The starting design is a nanobody modelled against an alkylphosphonate utilization protein from Bdellovibrionota.

Target sequence: MSEQNHNCPECNSSNTYPDGNMWACPECFHEWNPQAQDNPGDSTSSSESTPAFLDANGVPLSTGDTVATTKDLKMGKDTIKSGTKVKNIRLLDDPVDGHDIACKLPGHGSIYLKCSVVKKLS

Starting binder: EVQLVESGGGLVQPGGSLRLSCTTSTSIRRFVEVGWYRQAPGKQRELVASIMIADWTEYADSMKGRFTISRDNARNTVFLEMNNLTTEDTAVYYCNAQSNYAYYPSYNYWGQGTQVTVSS

Structure prediction before any mutation:
């Protein structure tokens, strides 16, 4: 019954893989926690009313800011080098798989990033 | 498996209009950028228009004012409205979706293409 079969609950793909405490599907990019009990989205107290967009040093970010990456970011075989400058970021109130920045990078195209891996430059 | 399905191509007279659709098999929000490219016979594939999740749009200079890209997240669909078509717009139009996340492998998906023919 519990034979470690973690098919994606969205698309039922068997190509899923573990990512930290979560599982991820490379087909539809869904993430879930197989150890958590399923709740219909009512399990969290309503005390958080605004998302926090803090850079790697805890400095608040805004849409339009210029940031730099704080470490090498691996994307399969490609790598975005530490210190890469990213202009005119867009913050996402509804993050996509934990990624709360949308931006364009020279040489890498459009990418989703996390605030935790950038630092504000100005 | 991610699939992109284009529709809306066909034959149209010069000055006419067409609306292309590209529907994704999964949530379109998961793609950082979705766009349209075209390839005319004997020419290289070129960007027509693209749209990011944050509603950034980009158009090739020659398409500005005639083409409009838009996105409907509820239908998982990106549209390209093409107006004032000329014979120079005759090409196969391809949908492209990009999934680029930090710490994840990048994926780049293409549809099979839809033919647009502008002929008097």
């Amino acid at each position: 019954m519990s034979e470690q079969n973690h098919n994606c609950p969205e698309c039922n793909s068997s190509n899923t893989y573990p990512d930290g405490n979560m599982w991820a599907c490379p087909e539809c990019f869904h993430e879930w926690n197989p150890q958590a009990q399923d709740n219909p989205g009512d399990s969290t107290s309503s005390s958080e009313s605004t998302p926090a967009f803090l850079d790697a040093n805890g400095v608040p970010l805004s849409t339009g800011d210029t940031v730099a990456t704080t470490k090498d970011l691996k994307m399969g075989k490609d790598t975005i080098k530490s210190g890469t400058k990213v202009k005119n970021i867009r913050l996402l109130d509804d993050p996509v798989d934990g990624h709360d920045i949308a931006c364009k990078l020279p040489g890498h195209g459009s990418i989703y990033l996390k605030c935790s891996v950038v630092k504000k430059l100005s | 498996e991610v699939q992109l399905v284009e529709s809306g191509g066909g034959l149209v007279q010069p000055g006419g209009s067409l609306r292309l659709s590209c529907t994704t098999s999964t949530s379109i929000r998961r793609f950082v950028e979705v766009g349209w490219y075209r390839q005319a016979p004997g020419k290289q594939r070129e960007l027509v228009a693209s749209i990011m999740i944050a509603d950034w749009t980009e158009y090739a200079d020659s398409m500005k004012g005639r083409f409009t890209i838009s996105r409907d997240n509820a239908r998982n669909t990106v549209f390209l409205e093409m107006n004032n078509l000329t014979t120079e717009d005759t090409a196969v139009y391809y949908c492209n979706a990009q999934s680029n996340y930090a710490y994840y492998p990048s994926y780049n998906y293409w549809g099979q293409g839809t033919q647009v023919t502008v002929s008097s």

Every structure and binding outcome here is computed rather than measured. Residues are numbered sequentially along each chain, not by an antibody scheme.

All three binder loops meet the target. In CDR1, R29 and R30 form salt bridges with target D94 and D97, and V32 lies across the target strand carrying S110, I111 and Y112. CDR2 covers the area around target R90 and K104. In CDR3, N100 and A102 pair their backbones with that of target Y112. Each trial alters the best design so far, called the incumbent.

The first trial is Y109M, in CDR3, where the tyrosine has no lasting contact with the target. Computationally, the binder carrying Y109M binds less favorably than the incumbent, which stays. The variant cannot be placed reliably on the target, so contacts offer no explanation.

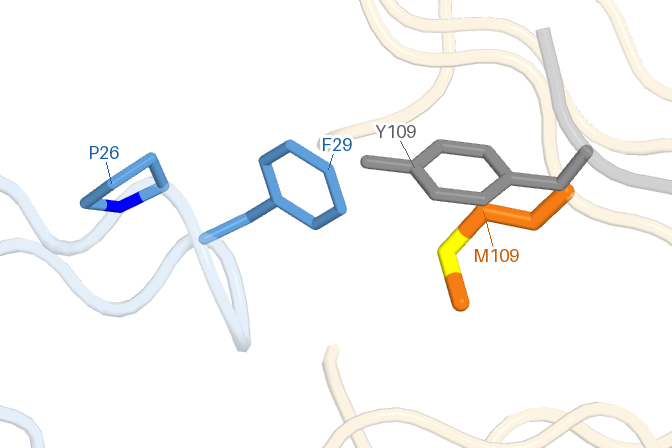
Y109M near target P26 and F29, with the old side chain gray, the new one orange and target residues blue. Here and below, any dashes link polar atoms that lie close in one sampled model; the discussion ignores those that don't recur across predictions.

Trial 2 is Y101F, at a CDR3 tyrosine resting against target V96, H99 and Y112. For the binder in complex with the target, this swap is predicted to enhance affinity, and it is carried forward. Phenylalanine keeps the same neighbors, while binder N100 gains a hydrogen bond to the backbone of target H108 and binder Y104 meets target D97. The ring seems to be what this site needs, and shedding the hydroxyl may let the loop settle better.

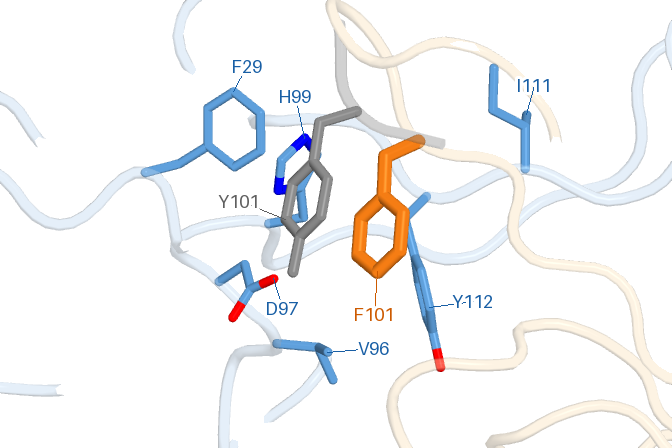
Y101F among target V96, H99 and Y112.

Trial 3 combines R30Y and V32I in CDR1. R30 pairs with target D97, and V32 touches target S110, I111 and Y112. Evaluated together, the swaps are predicted to hurt binding, and both are dropped. Y30 loses the salt bridge and only grazes target V96 and Y112, while I32 adds contact with target A102. Either the lost charge or the added bulk could be responsible.

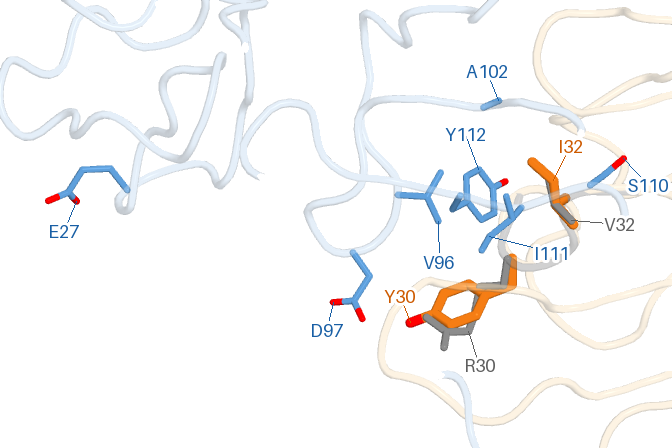
R30Y and V32I with target V96, D97, A102, S110 and Y112.

Trial 4 takes V32I alone, enlarging the valine that lies over target S110 to Y112. Under this variant, interaction with the target is expected to be disfavored, so valine stays. Isoleucine again reaches target A102, but binder R29 loses contact with target V96. The space probably fits valine already, and an extra carbon may displace the loop. A new contact need not be a net gain.

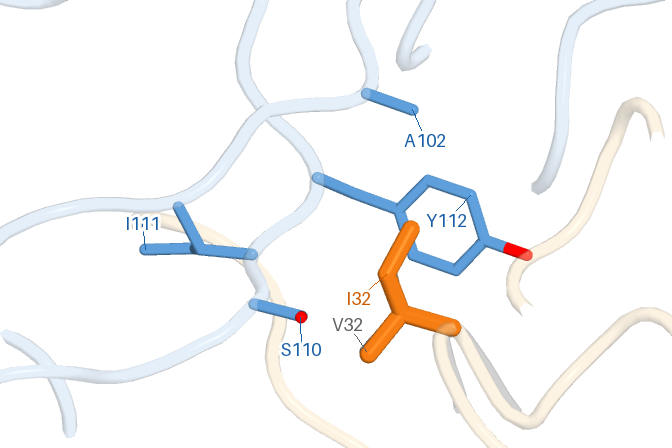
V32I beside target A102, S110, I111 and Y112.

Trial 5 makes R29K in CDR1, E58Y in CDR2 and F101Y in CDR3. R29 engages target D94, V96 and Y112, E58 forms a salt bridge with target K104, and F101 touches target V96, H99 and Y112. Computationally, this binder compares very unfavorably with the incumbent and is discarded. No dependable arrangement of the complex emerges. Disturbed charge pairs may add to the cost of undoing Y101F, but the effects cannot be separated.

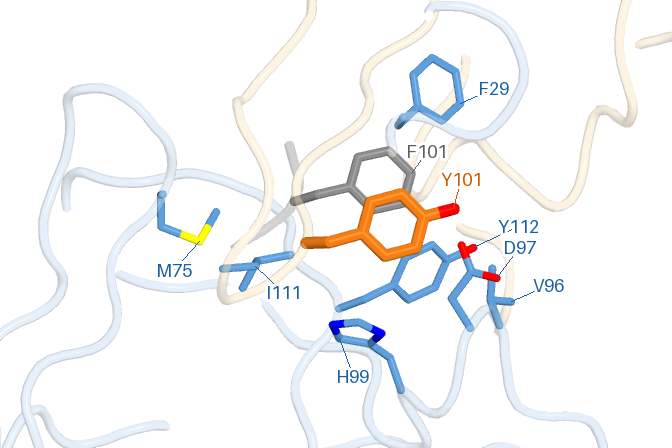
F101Y with target V96, H99 and Y112.

Trial 6, F101N, replaces the ring lying against target V96, H99 and Y112 with a small amide. In the modelled complex, this is a strongly affinity-reducing change, and F101 remains. The binder's position becomes uncertain. Since phenylalanine leads tyrosine and far outdoes asparagine, the site appears to prefer a large, nonpolar side chain.

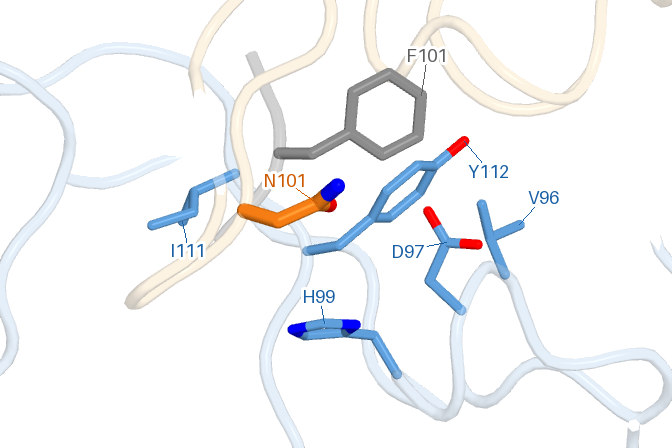
F101N near target V96, H99, I111 and Y112.

Trial 7 is M52W in CDR2, where methionine lies along target A102, C103, K104 and S110. When binding is evaluated, the swap is predicted to hurt, and it is set aside. Tryptophan loses target S110 while keeping the other neighbors, and binder N100 loses its bond to target H108. A flexible chain probably follows this surface better than a broad, rigid ring.

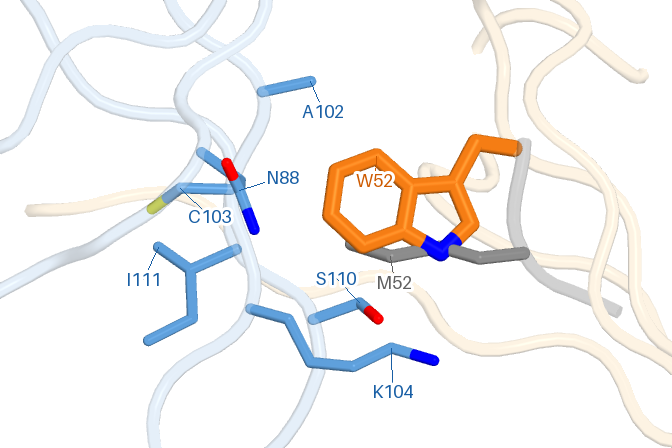
M52W against target A102, C103, K104 and S110.

Trial 8 changes CDR3 with A102E, Y104R and P105G. Binder A102 touches target L113 and bonds through its backbone to target H99 and Y112. Y104 meets target F29, D97 and H99, and P105 meets target G76. With these swaps, the interaction is expected to be disfavored, and the incumbent holds. E102 touches target H99, L113 and V117 but loses the backbone bonds, R104 lies by target F29 and E31, and G105 scarcely reaches the target. Despite some new contacts elsewhere, the lost backbone pairing is a plausible cost, though no single swap can be blamed.

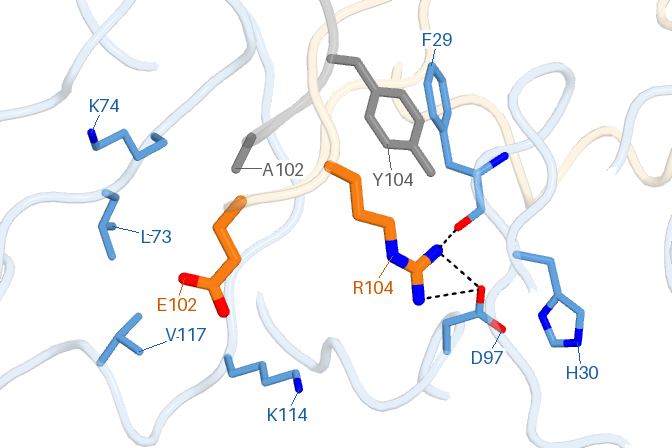
A102E and Y104R with target F29, L73, D97 and V117.

Trial 9 is F31L, at a CDR1 residue that only brushes target Y112. Computationally, the binder carrying F31L binds less favorably than the incumbent and is not kept. Leucine is just as peripheral, yet binder R29, N100 and P105 lose their respective contacts with target V96, H108 and G76. The phenylalanine may brace the loops from within the binder.

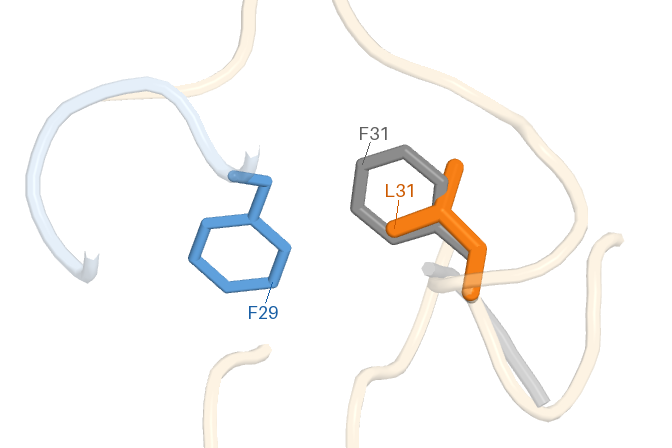
F31L near target F29, with the old binder laid onto the new pose.

Trial 10 brings together E33Y in CDR1, W56Y in CDR2 and P105F in CDR3. E33 hydrogen-bonds to target S110, W56 covers target N88, R90, C103 and K104, and P105 touches target G76. For the complex, the combination is predicted to reduce affinity sharply, and it is rejected. There is no trustworthy pose to inspect. A lost hydrogen bond or crowding by new rings could contribute, but the cause is unresolved.

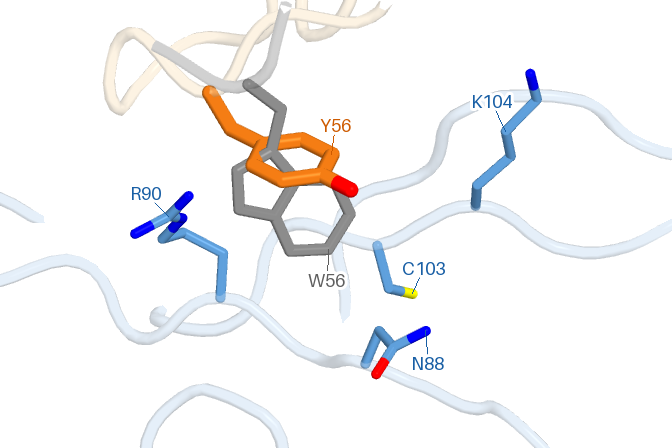
W56Y beside target N88, R90, C103 and K104.

Trial 11 makes I53V in CDR2, with S99E and Y103D in CDR3. I53 touches target L92 and Y112, and S99 has no regular partner. Y103 lies against target L73 and V117 and pairs its backbone with target K74. On evaluation, the set is predicted to help binding, and all three swaps enter the incumbent. V53 keeps the same neighbors, and E99 remains unengaged. D103 switches to a hydrogen bond with target H99 and a salt bridge with target K114, while binder A102 gains contact with target I111 and loses its bond to H99. The aspartate's polar pairing is a likely contributor, though this trial does not isolate it.

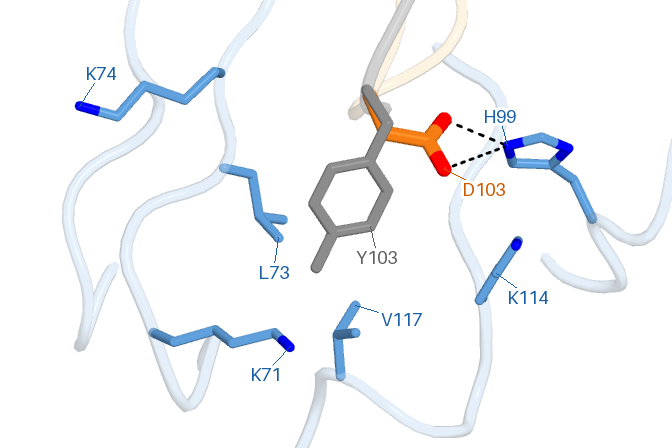
Y103D with target L73, K74, H99 and K114.

Trial 12 is Q98L in CDR3, where glutamine just skims target S110. Under this variant, interaction with the target is expected to be favored, and leucine is adopted. L98 rests against S110, although binder Y104 loses contact with target H99. Leucine may fill this spot without the cost of drawing a polar amide out of water.

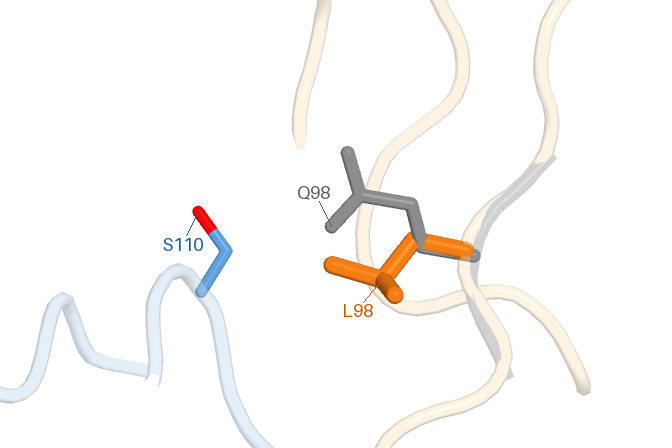
Q98L next to target S110.

Trial 13, D103Y, restores tyrosine where aspartate engages target H99 and K114. Computationally, this binder compares unfavorably with the incumbent, so D103 stays. The tyrosine returns to target L73 and the backbone of K74, giving up the aspartate's partners. This single swap supports a contribution from aspartate itself, probably through its polar contacts, while leaving the roles of V53 and E99 open.

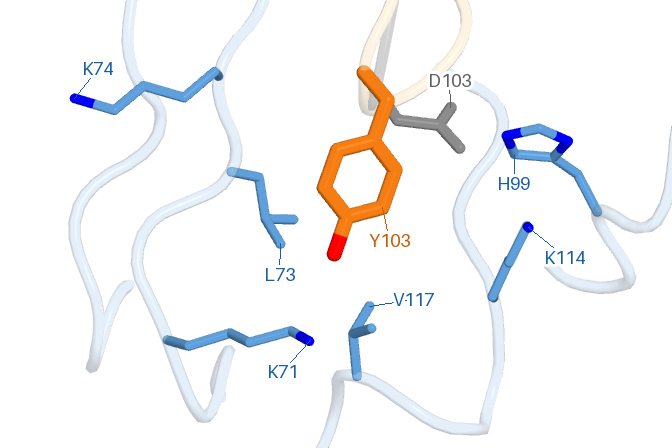
D103Y with target L73, K74, H99 and K114.

Trial 14 pairs W56Q in CDR2 with Y104R in CDR3. In the incumbent, W56 touches target R90 and K104, and Y104 hydrogen-bonds to target D97. In the modelled complex, the pair is affinity-enhancing, and both swaps are kept. Q56 retains contact with target R90, and R104 forms a salt bridge with target D97. Binder D103 loses its salt bridge to target K114 and its packing against H99, though the hydrogen bond survives. The new charge pair may explain the gain, but neither swap is tested alone, and the same arginine makes no such bridge in trial 8.

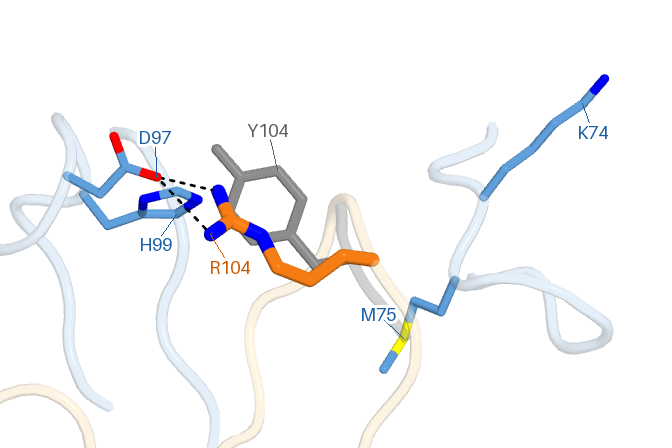
Y104R near target M75, D97 and H99, with the old binder laid onto the new pose.

Trial 15 is A102L in CDR3, where alanine touches target I111 and L113 and pairs its backbone with target Y112. Binding is evaluated for this swap, which is predicted to hurt it greatly, and alanine is retained. Leucine preserves the backbone pairing and reaches target L73 and V117, but leaves I111. Although binder E33 gains a salt bridge to target K104, binder N100 and D103 lose their bonds to target H108 and H99, and P105 parts from target M75. The larger side chain probably pushes CDR3 out of place.

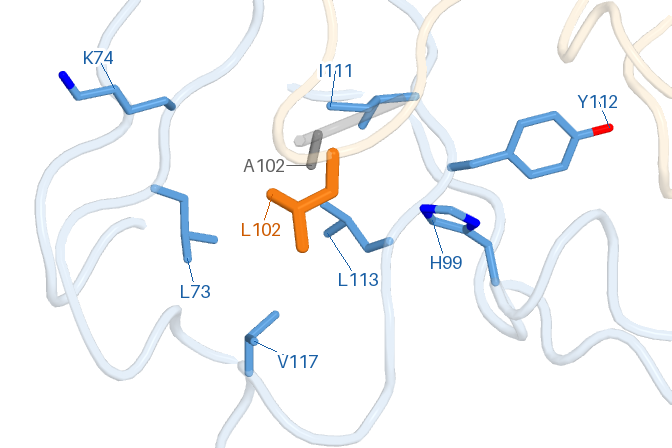
A102L among target L73, I111, Y112, L113 and V117.

The best design overall comes from trial 14 and carries I53V, W56Q, Q98L, S99E, Y101F, Y103D and Y104R. It is predicted to bind far better than the start, and its interface is modelled with confidence.

Final binder: EVQLVESGGGLVQPGGSLRLSCTTSTSIRRFVEVGWYRQAPGKQRELVASIMVADQTEYADSMKGRFTISRDNARNTVFLEMNNLTTEDTAVYYCNALENFADRPSYNYWGQGTQVTVSS

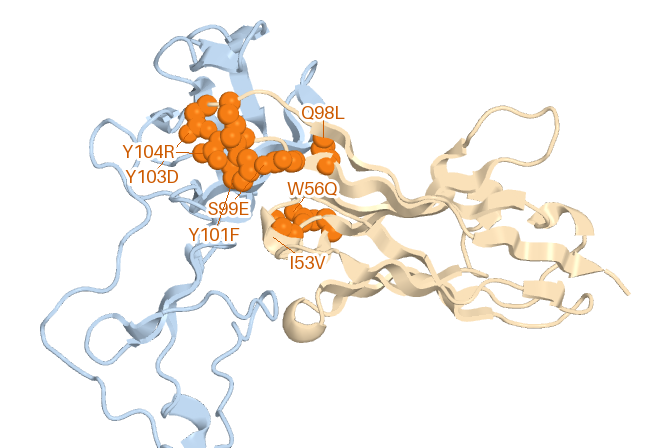
The whole final complex, with the target pale blue, the binder pale orange and side chains that differ from the start as orange spheres.

The predictions favor a binder built around the target strand from S110 to Y112, with binder N100 and A102 supplying backbone hydrogen bonds. Binder position 101 does best with a nonpolar ring, and 102 with a small side chain. Modest hydrophobic residues at binder V32, M52, V53 and L98 cover the strand, while E33 hydrogen-bonds to target S110.

Around that center, the favored design has complementary polar groups. Binder R29 pairs with target E10 and D94, binder R104 with target D97, binder E58 with target K104, and binder D103 with target H99. Of these, only D103 is tested by a single swap.

The predictions argue against extra bulk at binder positions 32, 52 and 102, a small polar residue at 101, and changes that disturb the backbone pairing of CDR3. They also favor keeping binder F31 and Y109, whose replacement is costly even though they make little or no contact with the target.